Antibody Recognition of a CRM Domain: Mutations in the Binding Loops

The surface that the binder covers is a mostly helical face of the target, where a small greasy patch sits among acidic and polar side chains, bordered by a loop that carries a proline and several charged residues. The target is a CRM domain-containing protein from Pseudomonadota, and the sequence used may be one domain of it. CRM domains are best known for binding RNA. The binder is an antibody Fv, a heavy and a light variable domain. Every structure and every effect on binding described here is computed; none is measured.

Target sequence: MPLSKKQIKFLRAKCHDLKAVIMLGQKGLTEEVLNELEIALTHHELVKIKLSVDDRDERKKMIVKICEKSQSKEVQSIGKTLSVYRVNPDKAIIEIPKG

Starting design, heavy and light chains: VH: QVQLVQSGAEVKKPGSSVKVSCRASGGTFSKSLVSWVRQAPGQGLEWMGGIFHGYGTPHYAQKFQGRVTITADASTSTAYMELSSLRSEDTAVYYCARGVIRPTNDSKKLLIVMEYWGQGTLVTVSS VL: AIRMTQSPSSVSASVGDRVTITCRASQSISSYLAWYQQKPGKAPKLLIYSANRLQSGVPSRFSGSGSGTDFTLTISSLQPEDFATYYCQQSYSFPYTFGPGTKVDIK

The predicted pose of the binder on its target:
């Protein structure tokens, strides 16, 4: 289910205080980065990623790849910083608004 | 506490498939990785793959890519591992394990440890 | 995938001996290393995580050390119940991988 505008706005407000948790370097989305990302999404639900990708078009492609590989939703992309969200279906950590 | 109960032993012919189940009793798979680990007779442990929380993307060891399918059903607290195109060398005990997220020595980093294990399921592949 | 090796493949030792098992990774795995004990017919049991952290309920005679590529499990005074096979396992990168195991036999 895609996030509603209301849900994105709520999650974006929470991104303001997030520090970068995951650094995506020149090697891109490696298996070690993916492991770190999977664990972080499971533990935190909302995760900030620093993208070391200078080209805007390549950065957009990387964002799509990250969201697909981790089954997460893009919440915010500002400059080289991406925030993604993936709910824990059994017990949510972040209670997002309905609808 | 958390107990993992696996489905019973199976005898299979080469070329067939097997699906092993793993049910969490006294807990759930939430906030964890469910791994599948096999052990052939007299051999070591071999990680086959795992899945985060039923909605996560499964991750497979390259050796099993294309033959293994790992799924989970949160409503029944059950994980499944299906291995297709069975060969005699697939004869092994198949374990499920529930990961627990722990901090590393770097306080900003987390890792998975396999704290809870099922009893194992013997799968015998013979003609 | 990150290859894990262990040394020795087996060891025979007496009760009270100090036993040292080594594990080597094909690339740095930082401290993303766990040790498991397995007795015949049983599922593995977690002993050490994050290279040097003792799992709850595990006797203090077990200890772990190392970082990067080289890791050690030490049993300071071997007991009869320590007869088992010991496996290291990295959780730094998918796919997770185990070492081949070290069998400890009590003389």
């Amino acid at each position: 289910m895609p996030l509603s505008k209301k849900q994105i706005k709520f999650l974006r407000a929470k991104c303001h205080d997030l520090k970068a948790v995951i650094m995506l370097g020149q090697k891109g989305l490696t298996e070690e980065v993916l492991n770190e990302l999977e664990i972080a999404l499971t533990h935190h639900e909302l995760v900030k990623i620093k993208l070391s990708v200078d080209d805007r078009d390549e950065r957009k492609k990387m964002i799509v790849k990250i969201c697909e590989k981790s089954q997460s939703k893009e919440v915010q992309s500002i400059g080289k910083t991406l925030s993604v969200y993936r709910v824990n279906p059994d017990k949510a950590i972040i209670e997002i608004p309905k609808g | 506490q958390v107990q993992l109960v696996q489905s019973g032993a199976e005898v299979k012919k080469p070329g067939s498939s097997v699906k092993v189940s793993c049910r969490a009793s006294g807990g759930t798979f939430s906030k964890s990785l469910v791994s599948w680990v096999r052990q052939a007779p007299g051999q070591g442990l071999e990680w086959m793959g795992g899945i985060f929380h039923g909605y996560g993307t499964p991750h497979y060891a390259q050796k099993f890519q294309g033959r293994v399918t790992i799924t989970a059903d949160a409503s029944t607290s059950t994980a499944y591992m299906e291995l297709s195109s069975l060969r005699s060398e697939d004869t092994a005990v198949y374990y499920c394990a529930r990961g627990v997220i722990r901090p590393t020595n770097d306080s900003k980093k987390l890792l998975i440890v396999m704290e809870y294990w099922g009893q194992g399921t013997l799968v015998t592949v013979s003609s | 995938a990150i290859r894990m090796t262990q040394s020795p493949s087996s060891v025979s030792a007496s009760v009270g001996d100090r036993v040292t098992i080594t594990c080597r990774a094909s690339q740095s795995i930082s401290s993303y290393l766990a040790w498991y004990q397995q007795k015949p017919g049983k599922a593995p049991k977690l002993l050490i995580y994050s290279a040097n952290r003792l799992q709850s309920g595990v006797p203090s005679r077990f200890s772990g050390s190392g970082s990067g590529t080289d890791f050690t499990l030490t049993i300071s005074s071997l007991q009869p119940e320590d007869f088992a096979t010991y496996y290291c396992q990295q959780s730094y990168s998918f796919p997770y991988t185990f070492g081949p195991g070290t069998k400890v036999d009590i003389k």

Residues are numbered sequentially along each chain. In the starting model, the heavy chain supplies most of the greasy contact. Phe52 in CDR-H2 and Ile101, Leu110 and Ile112 in CDR-H3 all pack against target Ile39, while heavy Lys109 forms a salt bridge with target Glu36. Heavy His59 hydrogen-bonds to target Glu38, and heavy Thr57 to the backbone of target Lys69. At the loop, heavy Ser30, Lys31 and Tyr55 rest on target Asp90, Ile93 and Pro89. The light chain works through CDR-L3, where Ser91, Tyr92, Ser93, Phe94 and Tyr96 gather around target Glu31, Glu32, Leu34 and Asn35. This starting design is the first template. Each round mutates the current template, which is replaced only when a variant is predicted to bind better.

Round 1. The short version for heavy F52N/Y55F, both in CDR-H2: likely much worse binding. The template is kept. In it, Phe52 packs on target Glu38, Ile39 and Thr42, and Tyr55 packs on target Pro89. The variant gives no reliable placement on the target, so its new contacts cannot be read. Asn is smaller and polar, and probably a poor substitute for Phe beside Ile39. Y55F keeps the aromatic ring and loses only a hydroxyl, but the two effects are not separated.

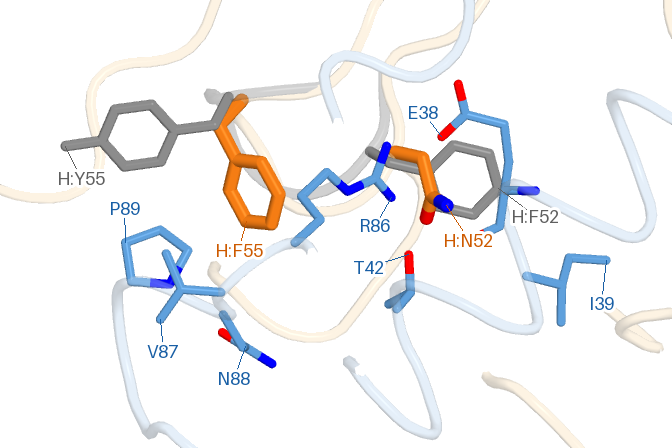
Close-up of heavy F52N and Y55F laid onto the earlier design's pose, with the old side chains in gray, the new ones in orange and target residues, including Glu38, Ile39, Thr42 and Pro89, in blue. Dashes in these pictures mark polar contacts in a single prediction; only those that persist from model to model count as bonds in the text.

Round 2. With heavy I101T and light Y92W, the binder is predicted to bind the target far less tightly, and the template stays. Heavy Ile101, in CDR-H3, packs on target Ile39, Thr42 and His43. Light Tyr92, in CDR-L3, packs on target Glu32 and hydrogen-bonds to Asn35 through its own backbone. The model cannot place the variant with confidence. Thr is more polar than Ile and offers less greasy surface to Ile39, which may contribute; Trp at least remains aromatic.

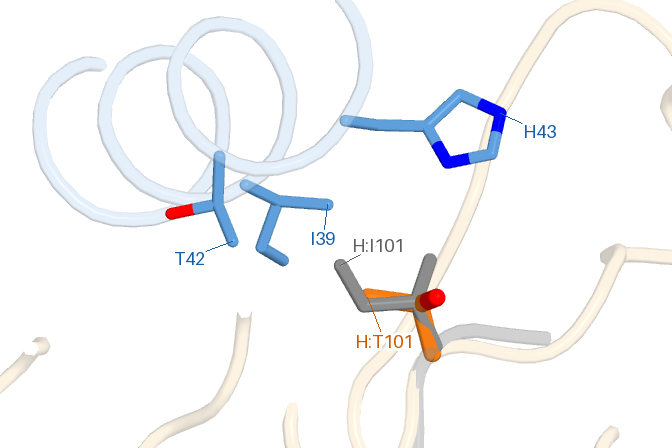
Close-up of heavy I101T with target Ile39, Thr42 and His43.

Round 3. It is heavy F52T with light Y92D whose consequences are reported here: predicted binding worsens sharply. The template is unchanged. Phe52 again gives up an aromatic ring that packs on target Glu38, Ile39 and Thr42, this time for a small polar side chain. At light position 92, Asp places a negative charge where Tyr packs on target Glu32, and like charges repel. Either change could plausibly harm binding, but no dependable pose emerges to show which matters more.

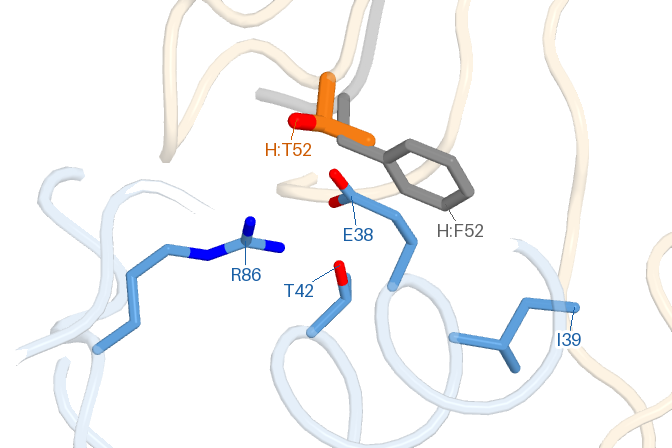
Close-up of heavy F52T laid onto the earlier design's pose, with target Glu38, Ile39, Thr42 and Arg86.

Round 4. For heavy F52E with light Y92D, the predicted effect is strongly unfavorable for binding, and the template remains. The light-chain mutation is the same as in round 3, while heavy position 52 now receives an acid. Both new side chains are therefore negative, and both replace aromatic residues that pack on target acids, Glu38 for heavy Phe52 and Glu32 for light Tyr92. Charge repulsion is a reasonable inference, although the variant has no trustworthy bound model.

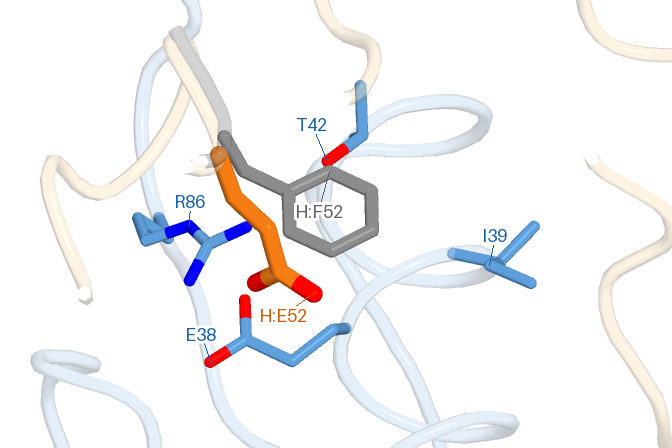
Close-up of heavy F52E laid onto the earlier design's pose, with target Glu38, Ile39, Thr42 and Arg86.

Round 5. The short version for heavy S30K/L110I with light S93V: likely much worse binding. The template carries on unaltered. Heavy Ser30, in CDR-H1, packs on target Asp90; heavy Leu110, in CDR-H3, on Ile39 and His43; light Ser93, in CDR-L3, on Glu32. None of the replacements is an obvious clash of character: Lys is opposite in charge to Asp90, and Ile is as greasy as Leu. The variant's position on the target is uncertain, and the old contacts do not explain so large a predicted loss.

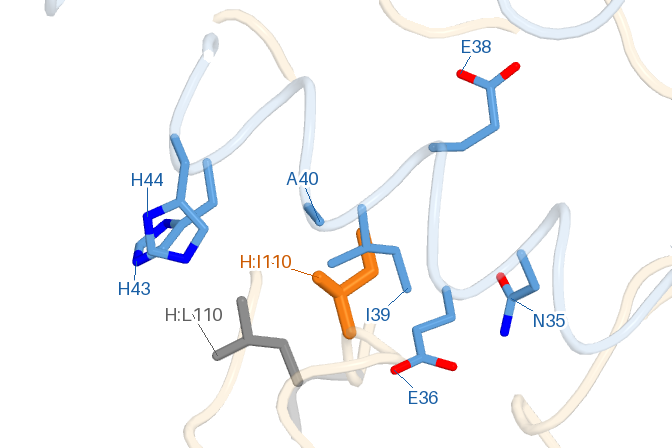
Close-up of heavy L110I laid onto the earlier design's pose, with target residues including Glu36, Ile39 and His43.

Round 6. With heavy K31R and light Y96F, the binder is predicted to bind the target far less tightly, so the template stands. Heavy Lys31, in CDR-H1, packs on target Ile93, and Arg preserves its positive charge. Light Tyr96, in CDR-L3, packs on target Asn35 and also hydrogen-bonds to it. Phe has no hydroxyl and cannot make that side-chain bond, which is a possible reason for the decline. With no settled pose, the share due to K31R stays unknown.

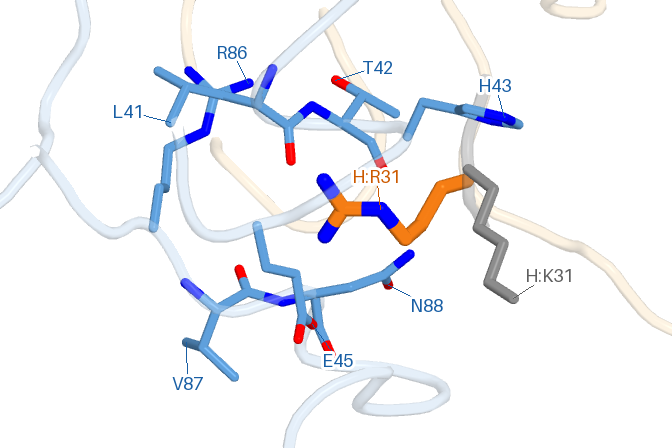
Close-up of heavy K31R laid onto the earlier design's pose, with target residues including Thr42, Arg86 and Asn88.

Round 7. It is heavy F29T with light S93D whose consequences are reported here: predicted binding worsens sharply. The template is retained. Heavy Phe29, in CDR-H1, makes no steady contact with the target, so its replacement has no direct explanation at the interface. Light Ser93 packs on target Glu32, and Asp brings a negative charge to that acidic neighbor. Repulsion there is the likelier contact-based reason, but the two mutations arrive together and the modelled complex is unreliable.

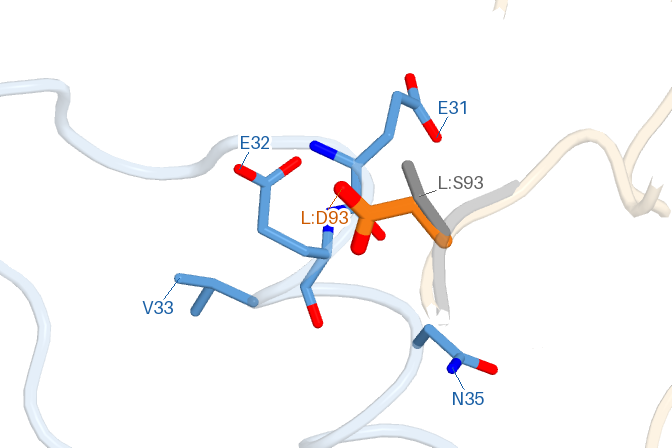
Close-up of light S93D laid onto the earlier design's pose, with target Glu31, Glu32, Val33 and Asn35.

Round 8. For heavy K108E/L111Q with light Y92W, the predicted effect is favorable for binding, and the variant becomes the template. Heavy Lys108 and its replacement Glu, in CDR-H3, both lack steady target contact. Heavy position 111 only grazes target Ile39, before and after. Light Trp92 keeps the packing on Glu32 and the backbone hydrogen bond to Asn35, perhaps helped by its larger aromatic surface. The contacts are otherwise unchanged and do not divide the credit. Since Y92W also appears in round 2, it is evidently not ruinous in every setting.

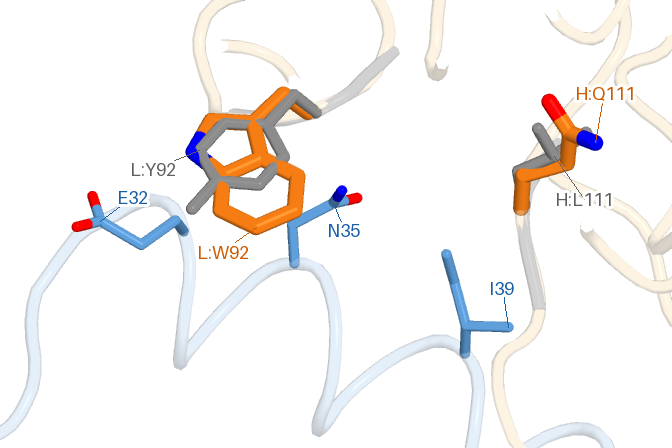
Close-up of light Y92W and heavy L111Q with target Glu32, Asn35 and Ile39.

Round 9. The short version for heavy K31Y/Y55N/T57S: likely worse binding, though the drop is less severe than in the earlier unfavorable rounds. The round 8 template stays. The pose shifts. Tyr31 gains packing on target Thr42, Arg86, Asn88 and Pro89 and a backbone hydrogen bond to Thr42. Asn55 leaves Pro89 and hydrogen-bonds to Glu38, while Ser57 loses the light contacts made by Thr57. Heavy His59 exchanges its hydrogen bond to Glu38 for one to Glu31 and no longer packs on Leu34. These gains and losses do not clearly explain the result.

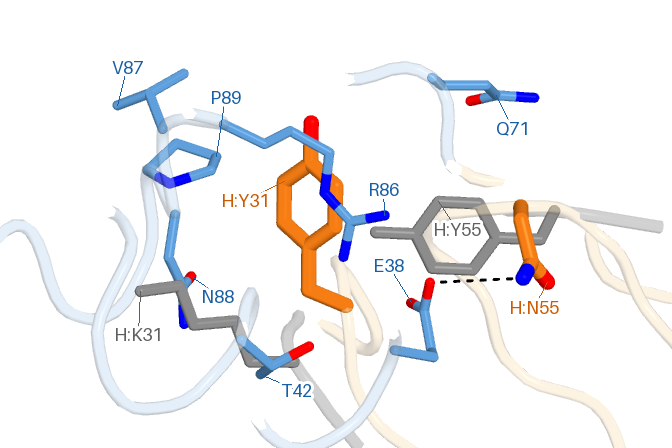
Close-up of heavy K31Y and Y55N, with the old binder laid onto the new pose and target residues including Glu38, Thr42, Arg86 and Pro89.

Round 10. With heavy L110N and light Y96S, the binder is predicted to bind the target far less tightly. The template does not change. Heavy Leu110 packs on target Ile39 and His43, and light Tyr96 both packs on and hydrogen-bonds to Asn35. Asn makes the first site polar, and Ser removes the aromatic ring from the second. Loss of greasy and aromatic surface is a plausible common reason, but the variant finds no convincing place on the target.

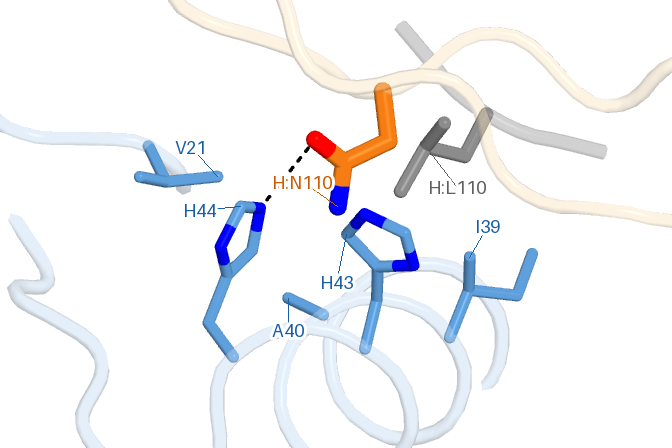
Close-up of heavy L110N with target residues including Val21, Ile39 and His43.

Round 11. It is heavy L33M/H53F whose consequences are reported here: predicted binding improves, and both mutations enter the template alongside those from round 8. Heavy position 33, in CDR-H1, has no steady target contact as either Leu or Met. Heavy His53, in CDR-H2, lightly touches target Pro89 and Asp90, whereas Phe53 touches only Asp90, also lightly. The direct contacts therefore do not account for the improvement, and neither mutation can be credited alone.

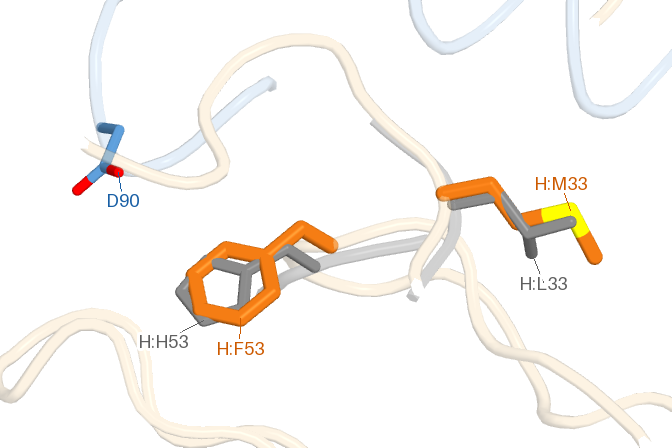
Close-up of heavy L33M and H53F with target Asp90.

Round 12. For heavy L110Y with light Q27K/F94Q, the predicted effect is strongly unfavorable for binding, and the round 11 template is kept. Heavy Leu110 packs on target Ile39 and His43. Light Phe94, in CDR-L3, packs on target Glu31, Leu34 and Asn35, while light Gln27, in CDR-L1, has no steady contact. Replacing Phe94 with polar Gln probably weakens the match to Leu34, and Tyr is bulkier than Leu at heavy 110. No firm pose is available to weigh these changes.

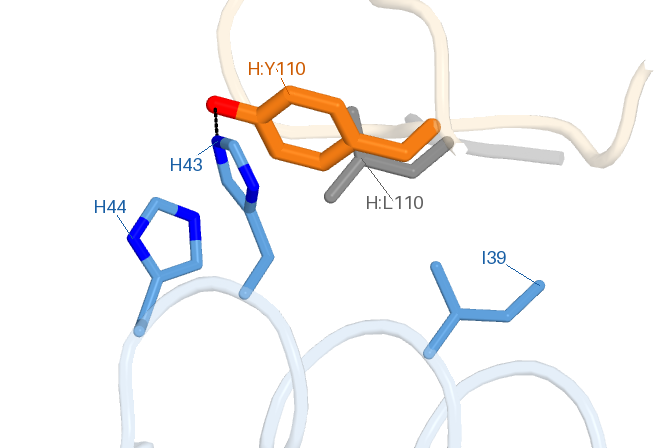
Close-up of heavy L110Y with target Ile39, His43 and His44.

Round 13. The short version for heavy T57Y/I101H: likely much worse binding. The template persists. Its heavy Thr57 now hydrogen-bonds to target Glu38 and to the backbone of Lys69, and packs on Gln71. Tyr is far larger than Thr and may not fit among these contacts. Heavy Ile101 packs on target Ile39, Thr42 and His43, where His is more polar. The variant's binding mode is left unresolved, and so is the balance between the two mutations.

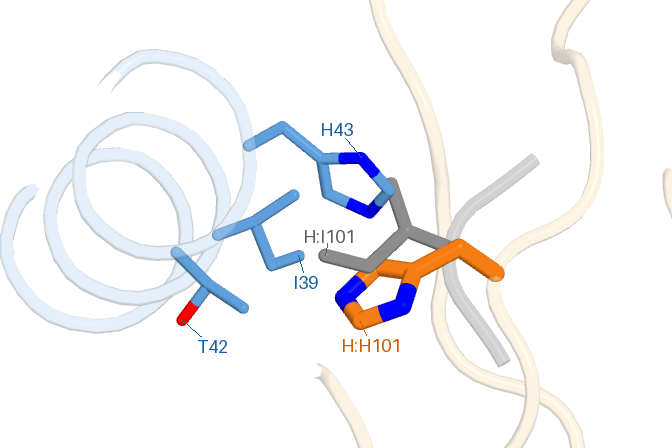
Close-up of heavy I101H with target Ile39, Thr42 and His43.

Round 14. With heavy F52L/Y55F/H59F, all in CDR-H2, the binder is predicted to bind the target far less tightly, and the template holds. Phe52 packs on target Glu38, Ile39 and Thr42; Tyr55 now packs on Arg86, Val87 and Pro89; His59 packs on Leu34 and Glu38 and hydrogen-bonds to Glu38. A Phe side chain at 59 cannot keep that hydrogen bond, which may matter. Leu52 stays greasy but loses aromaticity. The modelled placement is too uncertain to apportion blame.

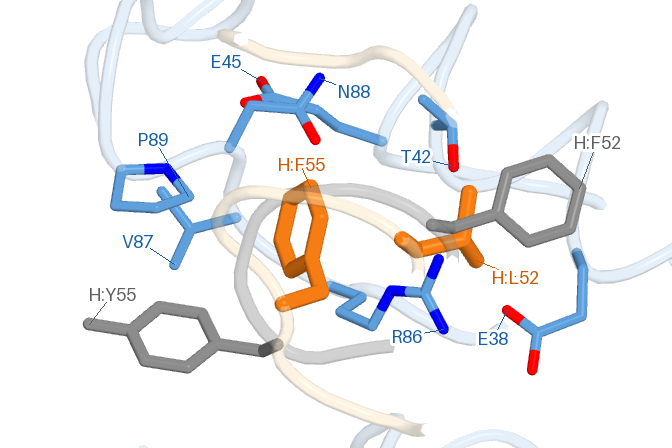
Close-up of heavy F52L and Y55F laid onto the earlier design's pose, with target residues including Glu38, Thr42, Arg86 and Pro89.

Round 15. It is heavy G54N/G56A/E108Y whose consequences are reported here: predicted binding worsens sharply, and the template stays. Here the new contacts are legible. Asn54 hydrogen-bonds to target Asn88 and packs on Pro89, and Tyr108 hydrogen-bonds to and packs on Lys19. Yet heavy Thr57 loses its bond to the Lys69 backbone and its packing on Gln71, and heavy His59 no longer packs on Leu34. Side chains added at the two glycines may disturb these neighbors, at a cost the new contacts do not repay.

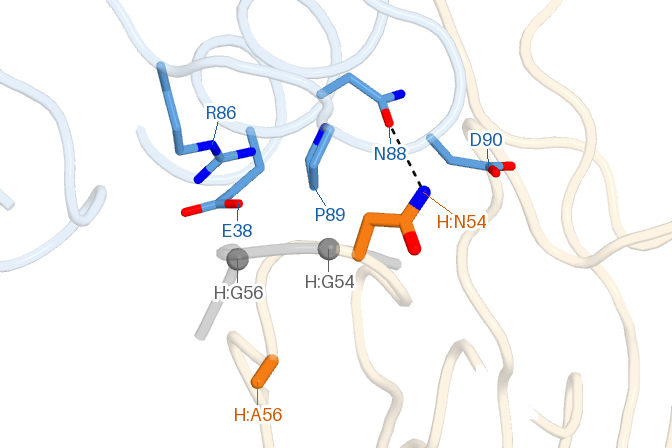
Close-up of heavy G54N and G56A with target residues including Glu38, Arg86, Asn88 and Pro89.

Round 16. For heavy F52Y/G54P/I101V, the predicted effect is strongly unfavorable for binding, and the template is unchanged. Tyr52 repeats the packing of Phe52 on target Glu38, Ile39 and Thr42, and Pro54 gains packing on Pro89. Val101, smaller than Ile, keeps Ile39 and His43 but loses Thr42. Elsewhere, heavy Tyr55 loses Arg86, Thr57 loses Gln71 and His59 loses Leu34. Reduced packing is a reasonable inference, though its source among the three mutations is not isolated.

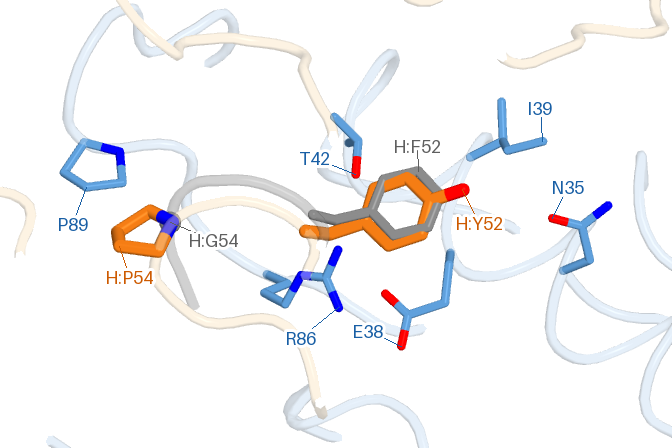
Close-up of heavy F52Y and G54P with target residues including Glu38, Ile39, Thr42 and Pro89.

Round 17. The short version for heavy L110Y/I112L with light F94L: likely much worse binding. The template remains in place. Heavy Leu110 packs on target Ile39 and His43, heavy Ile112 on Ile39, and light Phe94 on Glu31, Leu34 and Asn35. All the replacements keep some greasy character, so polarity alone is not the explanation. Changes in size and the loss of the Phe94 ring may upset the fit, but the variant yields no dependable pose.

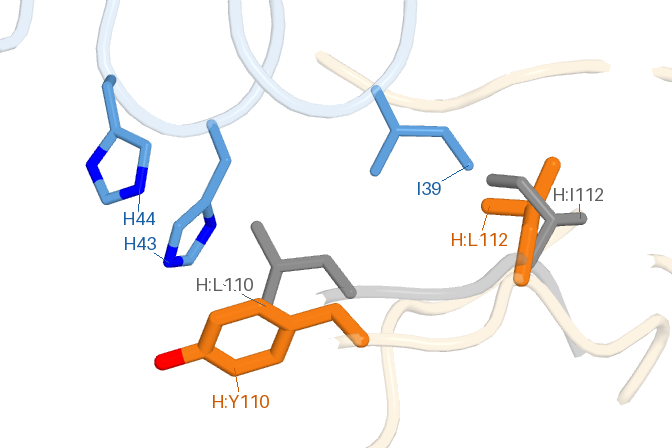
Close-up of heavy L110Y and I112L laid onto the earlier design's pose, with target Ile39, His43 and His44.

Round 18. With heavy S30H/G54I/Y55N, the binder is predicted to bind the target far less tightly, and the template is not replaced. His30 packs on target Asp90 and Lys91 but loses the hydrogen bond that Ser30 makes to Asp90. Ile54 packs on Asn88. Asn55 hydrogen-bonds to Glu38 but gives up Tyr55's packing on Arg86, Val87 and Pro89. Heavy Thr57 and His59 also lose hydrogen bonds, to the Lys69 backbone and Glu38, while heavy Lys109 gains one to the Val21 backbone. Losing the aromatic ring at 55 probably contributes.

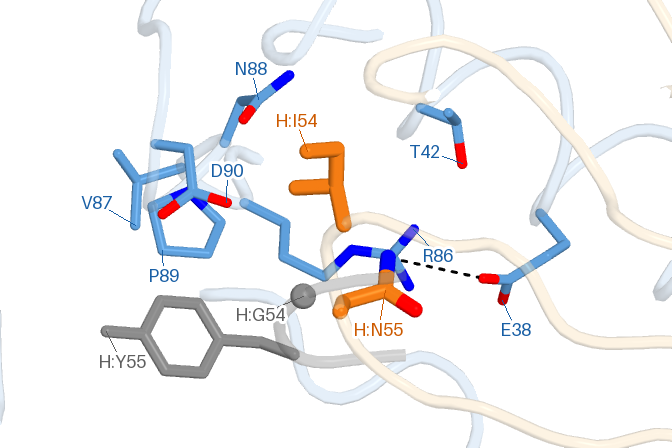
Close-up of heavy G54I and Y55N with target residues including Glu38, Arg86, Asn88 and Pro89.

The best design overall is therefore the template from round 11, which carries heavy L33M, H53F, K108E and L111Q and light Y92W. It is predicted to bind far better than the starting design, with moderate confidence in its modelled interface.

Final design, heavy and light chains: VH: QVQLVQSGAEVKKPGSSVKVSCRASGGTFSKSMVSWVRQAPGQGLEWMGGIFFGYGTPHYAQKFQGRVTITADASTSTAYMELSSLRSEDTAVYYCARGVIRPTNDSEKLQIVMEYWGQGTLVTVSS VL: AIRMTQSPSSVSASVGDRVTITCRASQSISSYLAWYQQKPGKAPKLLIYSANRLQSGVPSRFSGSGSGTDFTLTISSLQPEDFATYYCQQSWSFPYTFGPGTKVDIK

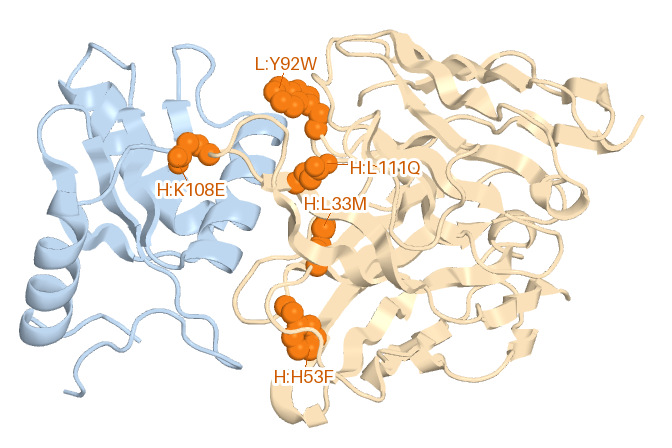
The whole final complex, with the target in pale blue, the binder in pale orange and the side chains that differ from the start as orange spheres.

What this target wants from a binder, as far as the predictions show, is a greasy center with well-placed polar partners around it. The center is target Ile39, and the predictions favor keeping heavy Phe52, Ile101, Leu110 and Ile112 against it. Every replacement tried at these positions falls in an unfavorable round, even conservative ones such as F52Y, I101V and L110I. Because other mutations always accompany them, this supports caution, not proof that each residue is irreplaceable.

Around that center, the models favor a small hydroxyl side chain at heavy 57 and a hydrogen-bonding His at heavy 59, both reaching Glu38. Heavy Lys109, never mutated here, supplies a positive charge opposite Glu36. At the loop, an aromatic residue at heavy 55 suits Arg86, Val87 and Pro89, and glycine at heavy 54 appears safer than the larger residues tried, even when these gain contacts of their own.

On the light chain, CDR-L3 needs aromatic residues at 92, 94 and 96, with Trp acceptable at 92 and a Tyr hydroxyl at 96 available to Asn35. Ser93 suits Glu32, with its side chain hydrogen-bonding to that residue's backbone in the final model. Acidic residues are best avoided at light 92 and 93, beside Glu32, and at heavy 52, beside Glu38. The improvements themselves come from mutations with little or no change in direct contact, so positions at the rim also deserve testing, preferably one at a time.